Engineer: The target is the CRISPR-associated endoribonuclease Cas2 from Haliscomenobacteraceae.

Target sequence: MHLISYDIQDDALRLQLAKLLIQFGLHRIQYSVFMGRLKASRLPKLQKALQSLQAGKRWHSEDSIMLLPLHQYSEDNLEFIGPLPDRWLEITEKIHTLIL

Starting nanobody: QVQLVESGGGSVQAGGSLRLSCAASGKIDDIFLVGWFRQAPGKEREGVAALIVIVGMTYYADSVKGRFTVSLDNAKNTVYLQMNSLKPEDTALYYCAALNYLAADPLDPKDYDYWGQGTQVTVSA

In silico complex, binder last:
Amino acid sequence: MHLISYDIQDDALRLQLAKLLIQFGLHRIQYSVFMGRLKASRLPKLQKALQSLQAGKRWHSEDSIMLLPLHQYSEDNLEFIGPLPDRWLEITEKIHTLIL
Amino acid sequence: QVQLVESGGGSVQAGGSLRLSCAASGKIDDIFLVGWFRQAPGKEREGVAALIVIVGMTYYADSVKGRFTVSLDNAKNTVYLQMNSLKPEDTALYYCAALNYLAADPLDPKDYDYWGQGTQVTVSA
């Protein structure tokens, strides 16, 4: 399980980043926070694509992307105050879901 | 550092199909994004389709969605544009373009650094 958080100034770049994360099967849990499972074979491809955004013309020097691998303990104890994100049970595997 | 050569253009009747090819050479290991663009006489160059090479993610202009398909042959370092159900409005000079990073808008020609010479597509009524 990975949590990805970002702070991107440019609106178009921020939208493209969100589309990329969705394409990799991650779920938006907050405006700039995505979470989901990544197969070991796909993680390097996502990392490389994210790094290439920094080389782009719209990247500002204060922009950042954080990738955090979550251990099982953190997954099991993750708490949400406020409305749960869409598909929260599926994201956290509280309903038995096969992720490929 | 990157050379792009388009081919496969020609004349076809409306409803017909063409496949364009974009052969890449030079320092191609750094290419992240390949796009297809077109320019009709008297109009601005517009994005048609794009492909993120490493992940296979694709983008299409609304006007071609469902009719055009972009694909990659890694063995030949060639990106294809399959154009089906062609319309007279698709008549244009078609360009292949590439970028060594992921653009914020893969269909915006202003973001691309490397360009081919173009191949003419003419669709008659």
């Amino acid at each position: 399980m990975h949590l990805i958080s970002y702070d991107i100034q440019d609106d178009a770049l921020r939208l493209q980043l969100a589309k990329l994360l969705i394409q990799f099967g991650l779920h938006r849990i907050q405006y700039s926070v995505f979470m989901g499972r990544l197969k070991a074979s796909r993680l390097p491809k996502l990392q490389k694509a994210l790094q290439s955004l920094q080389a782009g013309k719209r990247w500002h020097s204060e922009d950042s992307i954080m990738l955090l691998p979550l251990h099982q303990y953190s997954e099991d104890n993750l708490e949400f105050i406020g409305p749960l994100p869409d598909r929260w049970l599926e994201i956290t595997e509280k309903i038995h879901t096969l992720i490929l | 550092q990157v050379q792009l050569v388009e081919s496969g253009g020609g004349s076809v009747q409306a409803g017909g199909s063409l496949r364009l090819s974009c052969a890449a050479s030079g320092k191609i290991d750094d290419i992240f994004l390949v796009g297809w663009f077109r320019q009709a006489p008297g109009k601005e160059r517009e994005g048609v389709a794009a492909l993120i090479v490493i992940v296979g993610m694709t983008y299409y202009a609304d006007s071609v969605k469902g009719r055009f398909t972009v694909s990659l042959d890694n063995a030949k370092n060639t990106v294809y544009l399959q154009m089906n159900s062609l319309k007279p409005e698709d008549t244009a000079l078609y360009y292949c373009a590439a970028l060594n990073y992921l653009a914020a808008d893969p269909l915006d020609p202003k973001d691309y650094d490397y360009w081919g010479q173009g191949t003419q597509v003419t669709v008659s009524a």

Analyst: All structures and binding outcomes here are computed predictions, and none has been measured.

Engineer: Numbering sequentially along each chain, what does the nanobody replacement Leu33→Met in CDR1 do?

Analyst: Predicted affinity is essentially unchanged. Neither version settles into a credible pose, so the starting design remains the incumbent.

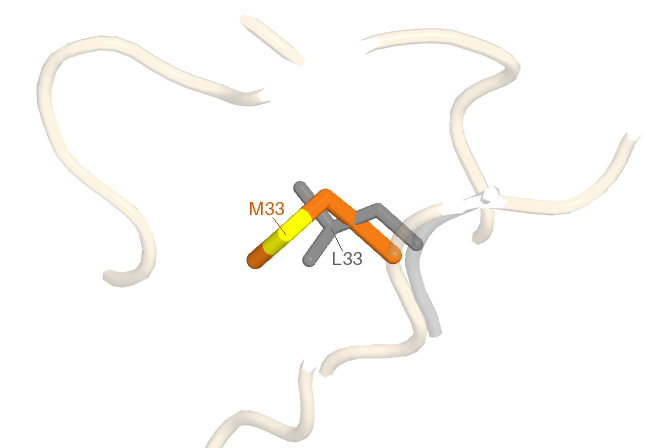
Leu33→Met has no target residue close enough to draw; close-ups show old side chains in gray, new ones in orange and target residues in blue. These views use one predicted model apiece and draw its polar contacts as dashes; the discussion ignores those that don't recur across predictions.

Engineer: And Lys110→Ile in CDR3?

Analyst: It performs about the same in silico. Trading the charge for a hydrophobe still yields no reliable pose.

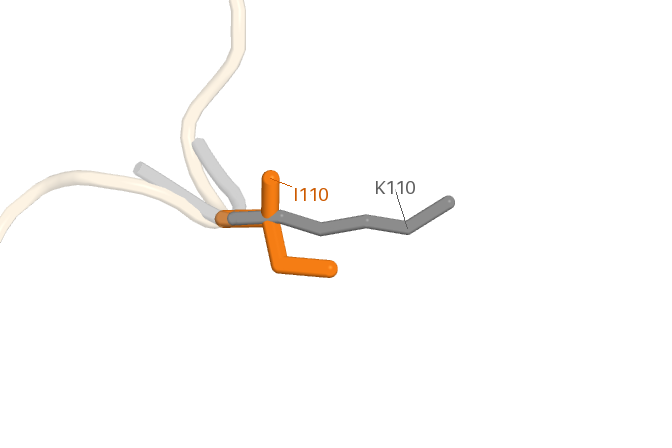
Lys110→Ile has no target residue close enough to draw.

Engineer: What about Ile52→Leu/Tyr59→His/Asp111→Asn, across CDR2 and CDR3?

Analyst: That is predicted to weaken binding. With both poses uncertain, contacts cannot say why.

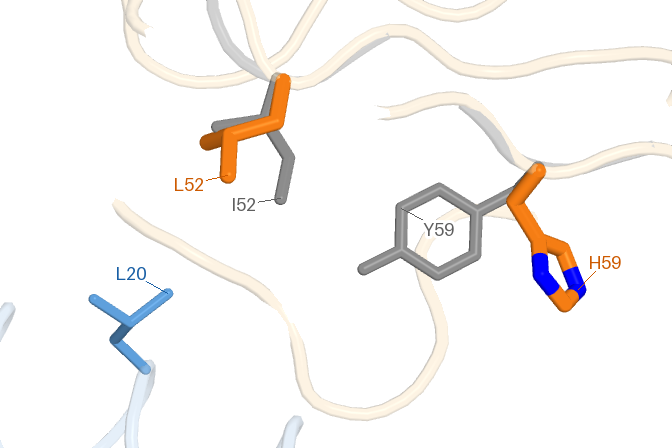
Tyr59→His and Ile52→Leu are shown with target Leu20.

Engineer: How does Val55→Ile/Met57→Leu/Ala104→Tyr fare, in the same loops?

Analyst: It underperforms in silico, again without a dependable pose to interpret. The starting design stays.

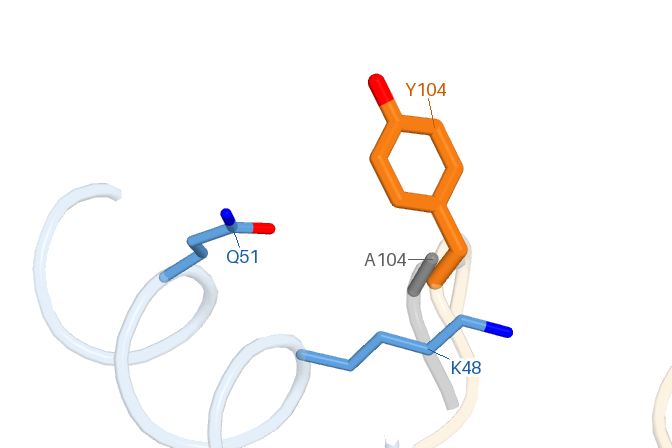
Ala104→Tyr is shown with target Lys48 and Gln51.

Engineer: And Asp30→Glu/Phe32→Leu in CDR1, with Leu102→Val in CDR3?

Analyst: Predicted affinity is far higher, and this becomes the incumbent. A defined pose emerges, with Val102 nestled against target Gln16, Ala49 and Leu53 and its backbone hydrogen-bonded to target Ser52. Leu32 rests on target Lys48, while Glu30 makes no lasting contact. Smaller hydrophobes may fit these helices better, but no single replacement can be credited.

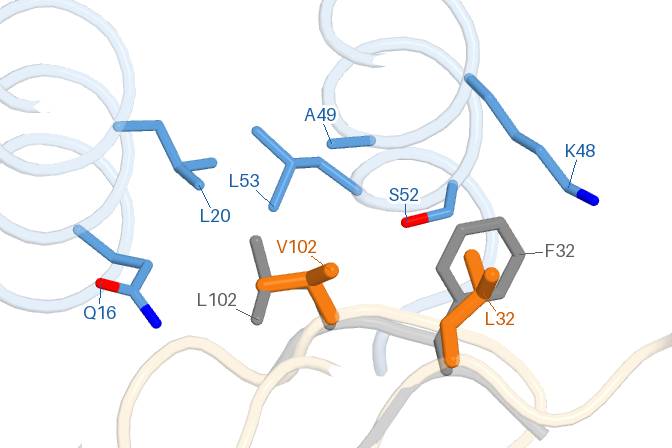
Leu102→Val and Phe32→Leu are shown with target Gln16, Lys48, Ala49, Ser52 and Leu53.

Engineer: What comes of Asp29→Met/Ile54→Asn/Val102→Asp?

Analyst: It is predicted to weaken binding sharply, and the pose becomes uncertain. In the incumbent, Asp29 only grazes target Lys48, while Ile54 lies against target Lys45 and Lys48, whose stems are nonpolar. Making position 54 polar and putting a charge beside target Leu53 plausibly both cost hydrophobic contact.

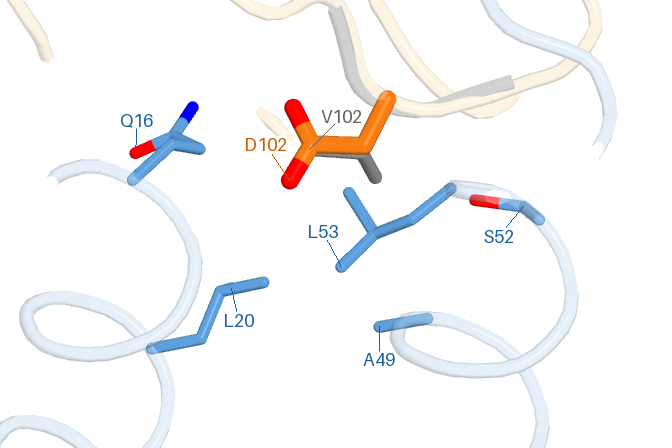
Val102→Asp is shown with target Gln16, Leu20, Ala49, Ser52 and Leu53.

Engineer: And Leu32→Phe/Ile54→Pro/Ala104→Ser?

Analyst: Predicted affinity is much lower, with no trustworthy pose. The variant alters both Leu32 and Ile54, which lean on target Lys48, and adds a hydroxyl where Ala104 meets target Ala12, Leu13 and Arg58. Proline may also distort CDR2.

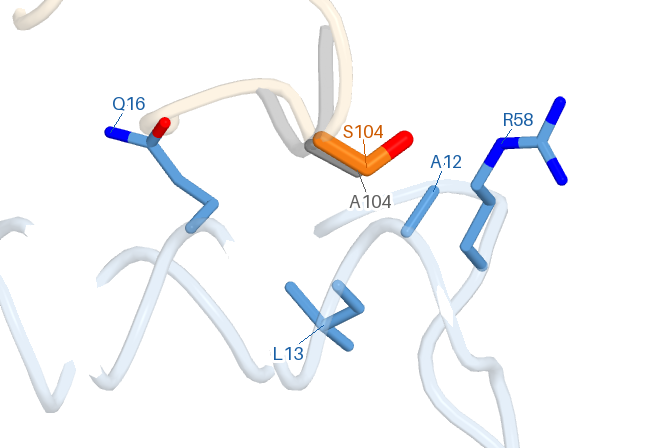
Ala104→Ser is shown with target Ala12, Leu13, Gln16 and Arg58.

Engineer: How about Val55→Pro/Ala104→Leu/Pro106→Thr?

Analyst: It underperforms badly in silico, leaving the pose unresolved. The incumbent's Val55 touches target Phe24, and its Pro106 merely brushes target Gln16. Leucine may overfill the space at 104, though moving prolines could also reshape either loop.

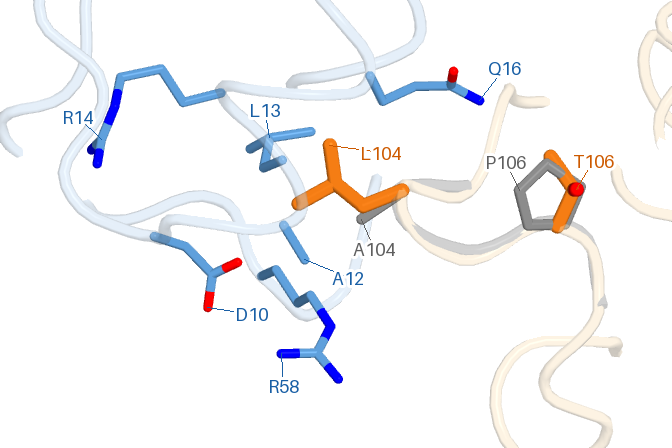
Ala104→Leu and Pro106→Thr are shown with target Ala12, Leu13, Gln16 and Arg58.

Engineer: What does Tyr101→Ile/Ala103→Phe/Asp111→Glu do, all within CDR3?

Analyst: It is predicted to weaken binding greatly, and no clear pose survives. In the incumbent, Tyr101 covers target Ser52, Ala55 and Gly56, Ala103's backbone hydrogen-bonds to target Gln16, and Asp111 skims target Lys57. Isoleucine may cover that helix end less well than a flat ring.

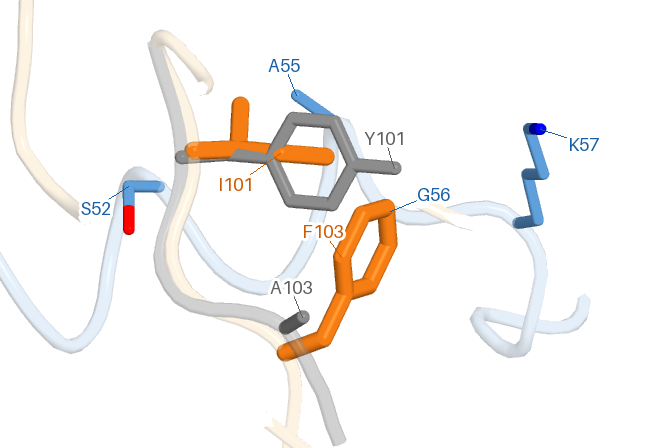
Tyr101→Ile and Ala103→Phe are shown with target Ser52, Ala55, Gly56 and Lys57.

Engineer: And Tyr59→Leu/Tyr101→Phe/Pro106→Asp?

Analyst: Predicted affinity is far lower, and the pose is in doubt. Tyr59 touches and hydrogen-bonds to target Gln16, a bond leucine's side chain cannot make. Keeping a ring at 101 is not enough in this combination.

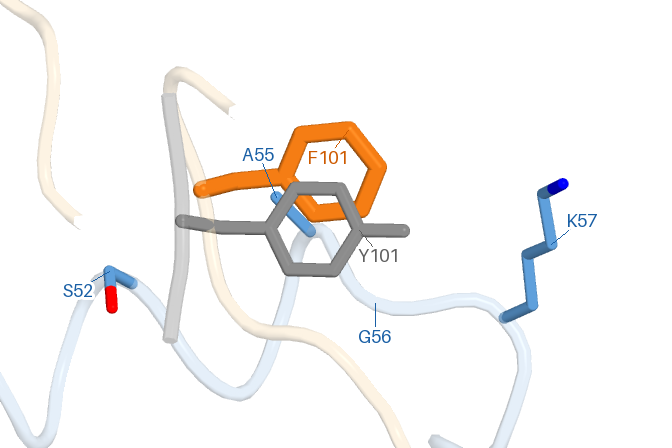
Tyr101→Phe is shown with target Ser52, Ala55, Gly56 and Lys57.

Engineer: What of Tyr59→Leu/Ala103→Thr/Asp111→Thr?

Analyst: This also underperforms heavily in silico, without a convincing pose. Losing Tyr59's bond to target Gln16 is a recurring suspect, although removing the acid near target Lys57 could contribute.

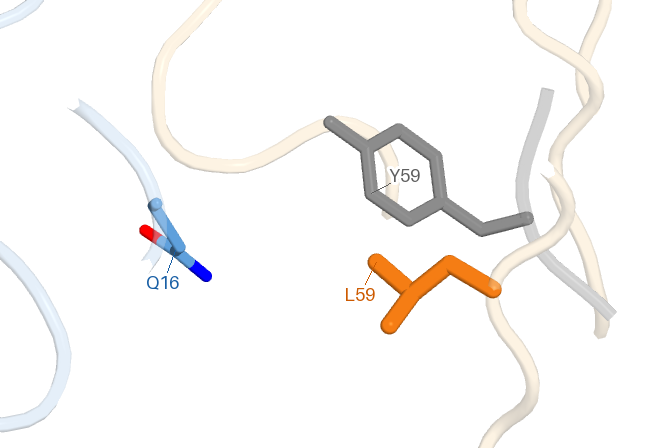
Tyr59→Leu is shown with target Gln16.

Engineer: And Val55→Ala alone?

Analyst: It is predicted to strengthen binding and becomes the incumbent. Alanine keeps valine's contact with target Phe24 and adds a backbone hydrogen bond to target Gln23, perhaps because the smaller side chain lets CDR2 approach more closely. Tyr59 no longer presses against target Gln16, but retains its hydrogen bond.

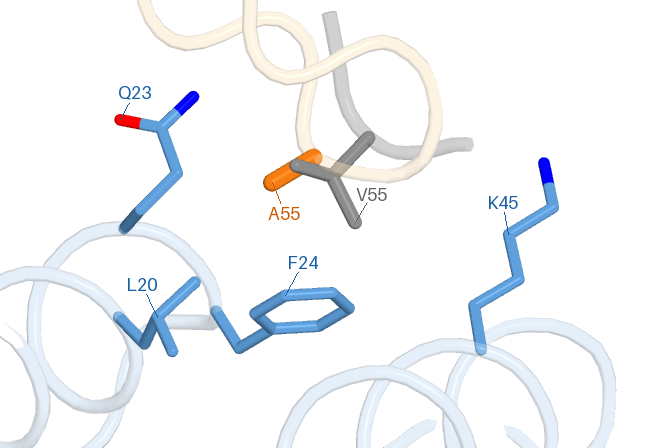
Val55→Ala is shown with target Leu20, Gln23, Phe24 and Lys45.

Engineer: What about Ala103→Thr alone?

Analyst: Predicted affinity is about level, so the incumbent stays. The bond to target Gln16 persists, as suits one made by the backbone. Val102 loses contact with target Ala49, and Lys110 loses a backbone hydrogen bond to target Lys57, at no evident net cost.

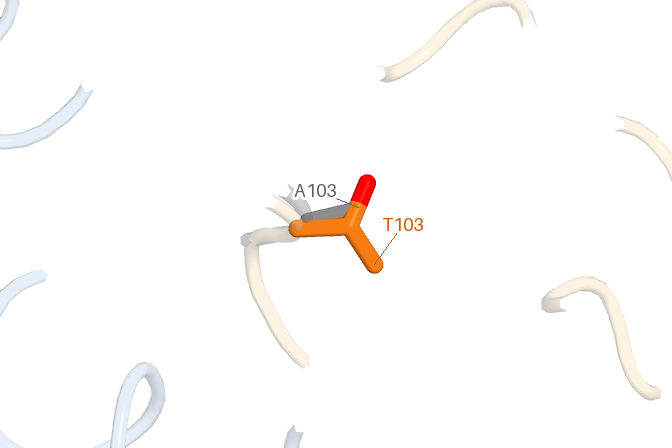
Ala103→Thr has no target residue close enough to draw.

Engineer: And Ala104→Asp?

Analyst: That single replacement is predicted to weaken binding drastically, leaving no reliable pose. Alanine's methyl sits against target Ala12, Leu13 and Arg58. Despite the nearby arginine, the spot appears too tight and nonpolar for a carboxylate.

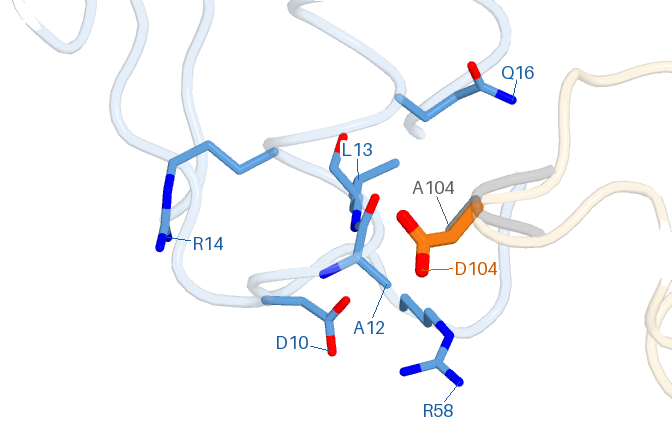
Ala104→Asp is shown with target Asp10, Ala12, Leu13 and Arg58.

Engineer: How does Leu33→Ser/Ala103→Thr/Lys110→Ser compare?

Analyst: It outperforms the incumbent in silico and takes its place. Position 33 still has no consistent target contact, and Thr103 keeps the bond to target Gln16. Ser110 only grazes target Lys57, giving up lysine's backbone bond.

Elsewhere, Asp105 gains contact and a salt bridge with target Arg58, and Ile54 reaches target Ala49. Meanwhile, Ala55 leaves target Phe24, Val102 leaves target Gln16, and Ala104 leaves target Ala12. Removing a positive charge near the target's basic loop may help, but neither serine is tested alone.

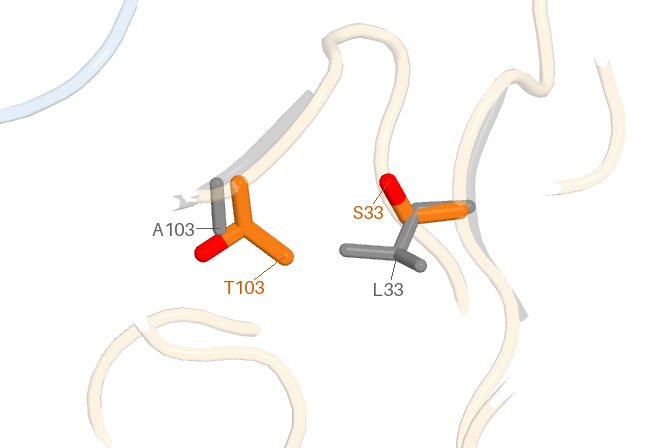
Ala103→Thr and Leu33→Ser have no target residue close enough to draw.

Engineer: And Asp29→Glu/Tyr59→Ser/Ala104→Ser?

Analyst: Predicted affinity is lower. Glu29 preserves aspartate's backbone hydrogen bond to target Lys48, but Ser59 loses tyrosine's bond to target Gln16, presumably for lack of reach. Ser104 only brushes its neighbours, where alanine sits against target Leu13. Either loss could matter.

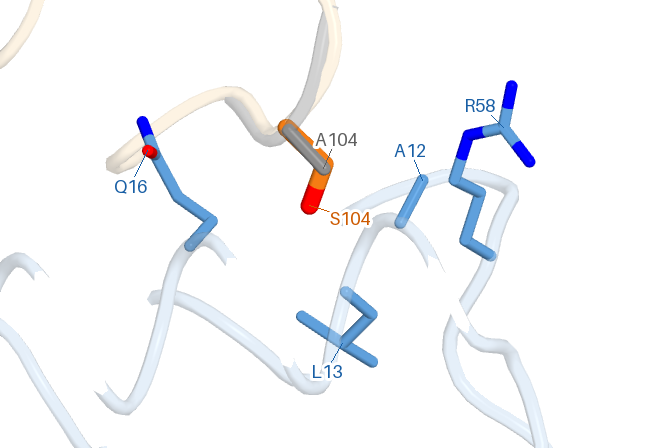
Ala104→Ser is shown with target Ala12, Leu13, Gln16 and Arg58.

Engineer: What does Met57→Leu/Tyr101→Pro/Ala104→Tyr do?

Analyst: It underperforms severely in silico, with no dependable pose. The incumbent's flexible Met57 lies along target Lys19, Leu20 and Gln23, which branched leucine may follow less well. Proline removes the aromatic ring at 101, and tyrosine probably crowds target Leu13.

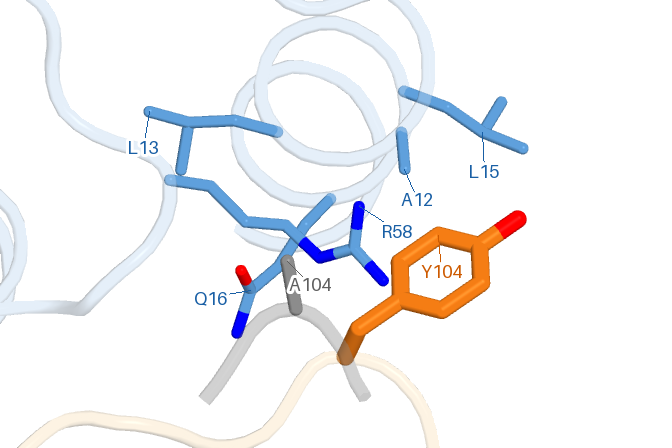
Ala104→Tyr is shown with target Ala12, Leu13, Leu15, Gln16 and Arg58.

Engineer: Which design comes out best overall?

Analyst: The one carrying Asp30→Glu/Phe32→Leu/Leu33→Ser/Val55→Ala/Leu102→Val/Ala103→Thr/Lys110→Ser. Its predicted affinity is far higher than the starting design's, and its modelled interface is well defined.

Final nanobody: QVQLVESGGGSVQAGGSLRLSCAASGKIDEILSVGWFRQAPGKEREGVAALIVIAGMTYYADSVKGRFTVSLDNAKNTVYLQMNSLKPEDTALYYCAALNYVTADPLDPSDYDYWGQGTQVTVSA

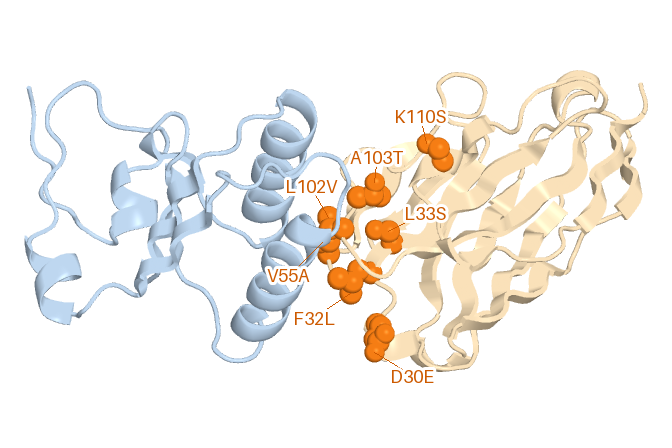
The final complex shows the target in pale blue and the binder in pale orange, with side chains that differ from the start as orange spheres.

Engineer: So what does this target want from a binder?

Analyst: The predictions favor compact nonpolar side chains against its helices: Val102 on target Ala49 and Leu53, Ala104 on target Leu13, and Leu32 and Ile54 around target Lys48. Longer side chains complete the surface, with Met57 along target Lys19, Leu20 and Gln23, and Tyr101 over target Ser52, Ala55 and Gly56.

Hydrogen bonds run from Tyr59 to target Gln16, and from the backbones of binder residues 29, 55, 102 and 103 to target Lys48, Gln23, Ser52 and Gln16, respectively. Alanine is preferred to valine at 55, while 103 accepts alanine or threonine. Acids suit the basic loop, where Asp105 pairs with target Arg58, and Asp108 and Asp111 with target Lys57.

The clearest thing to avoid is aspartate at 104. The predictions also disfavor bulk or a hydroxyl there, charge at 102, polarity at 54, new prolines in the contact loops, and replacing Tyr59 or Tyr101, though those warnings rest on variants with several replacements.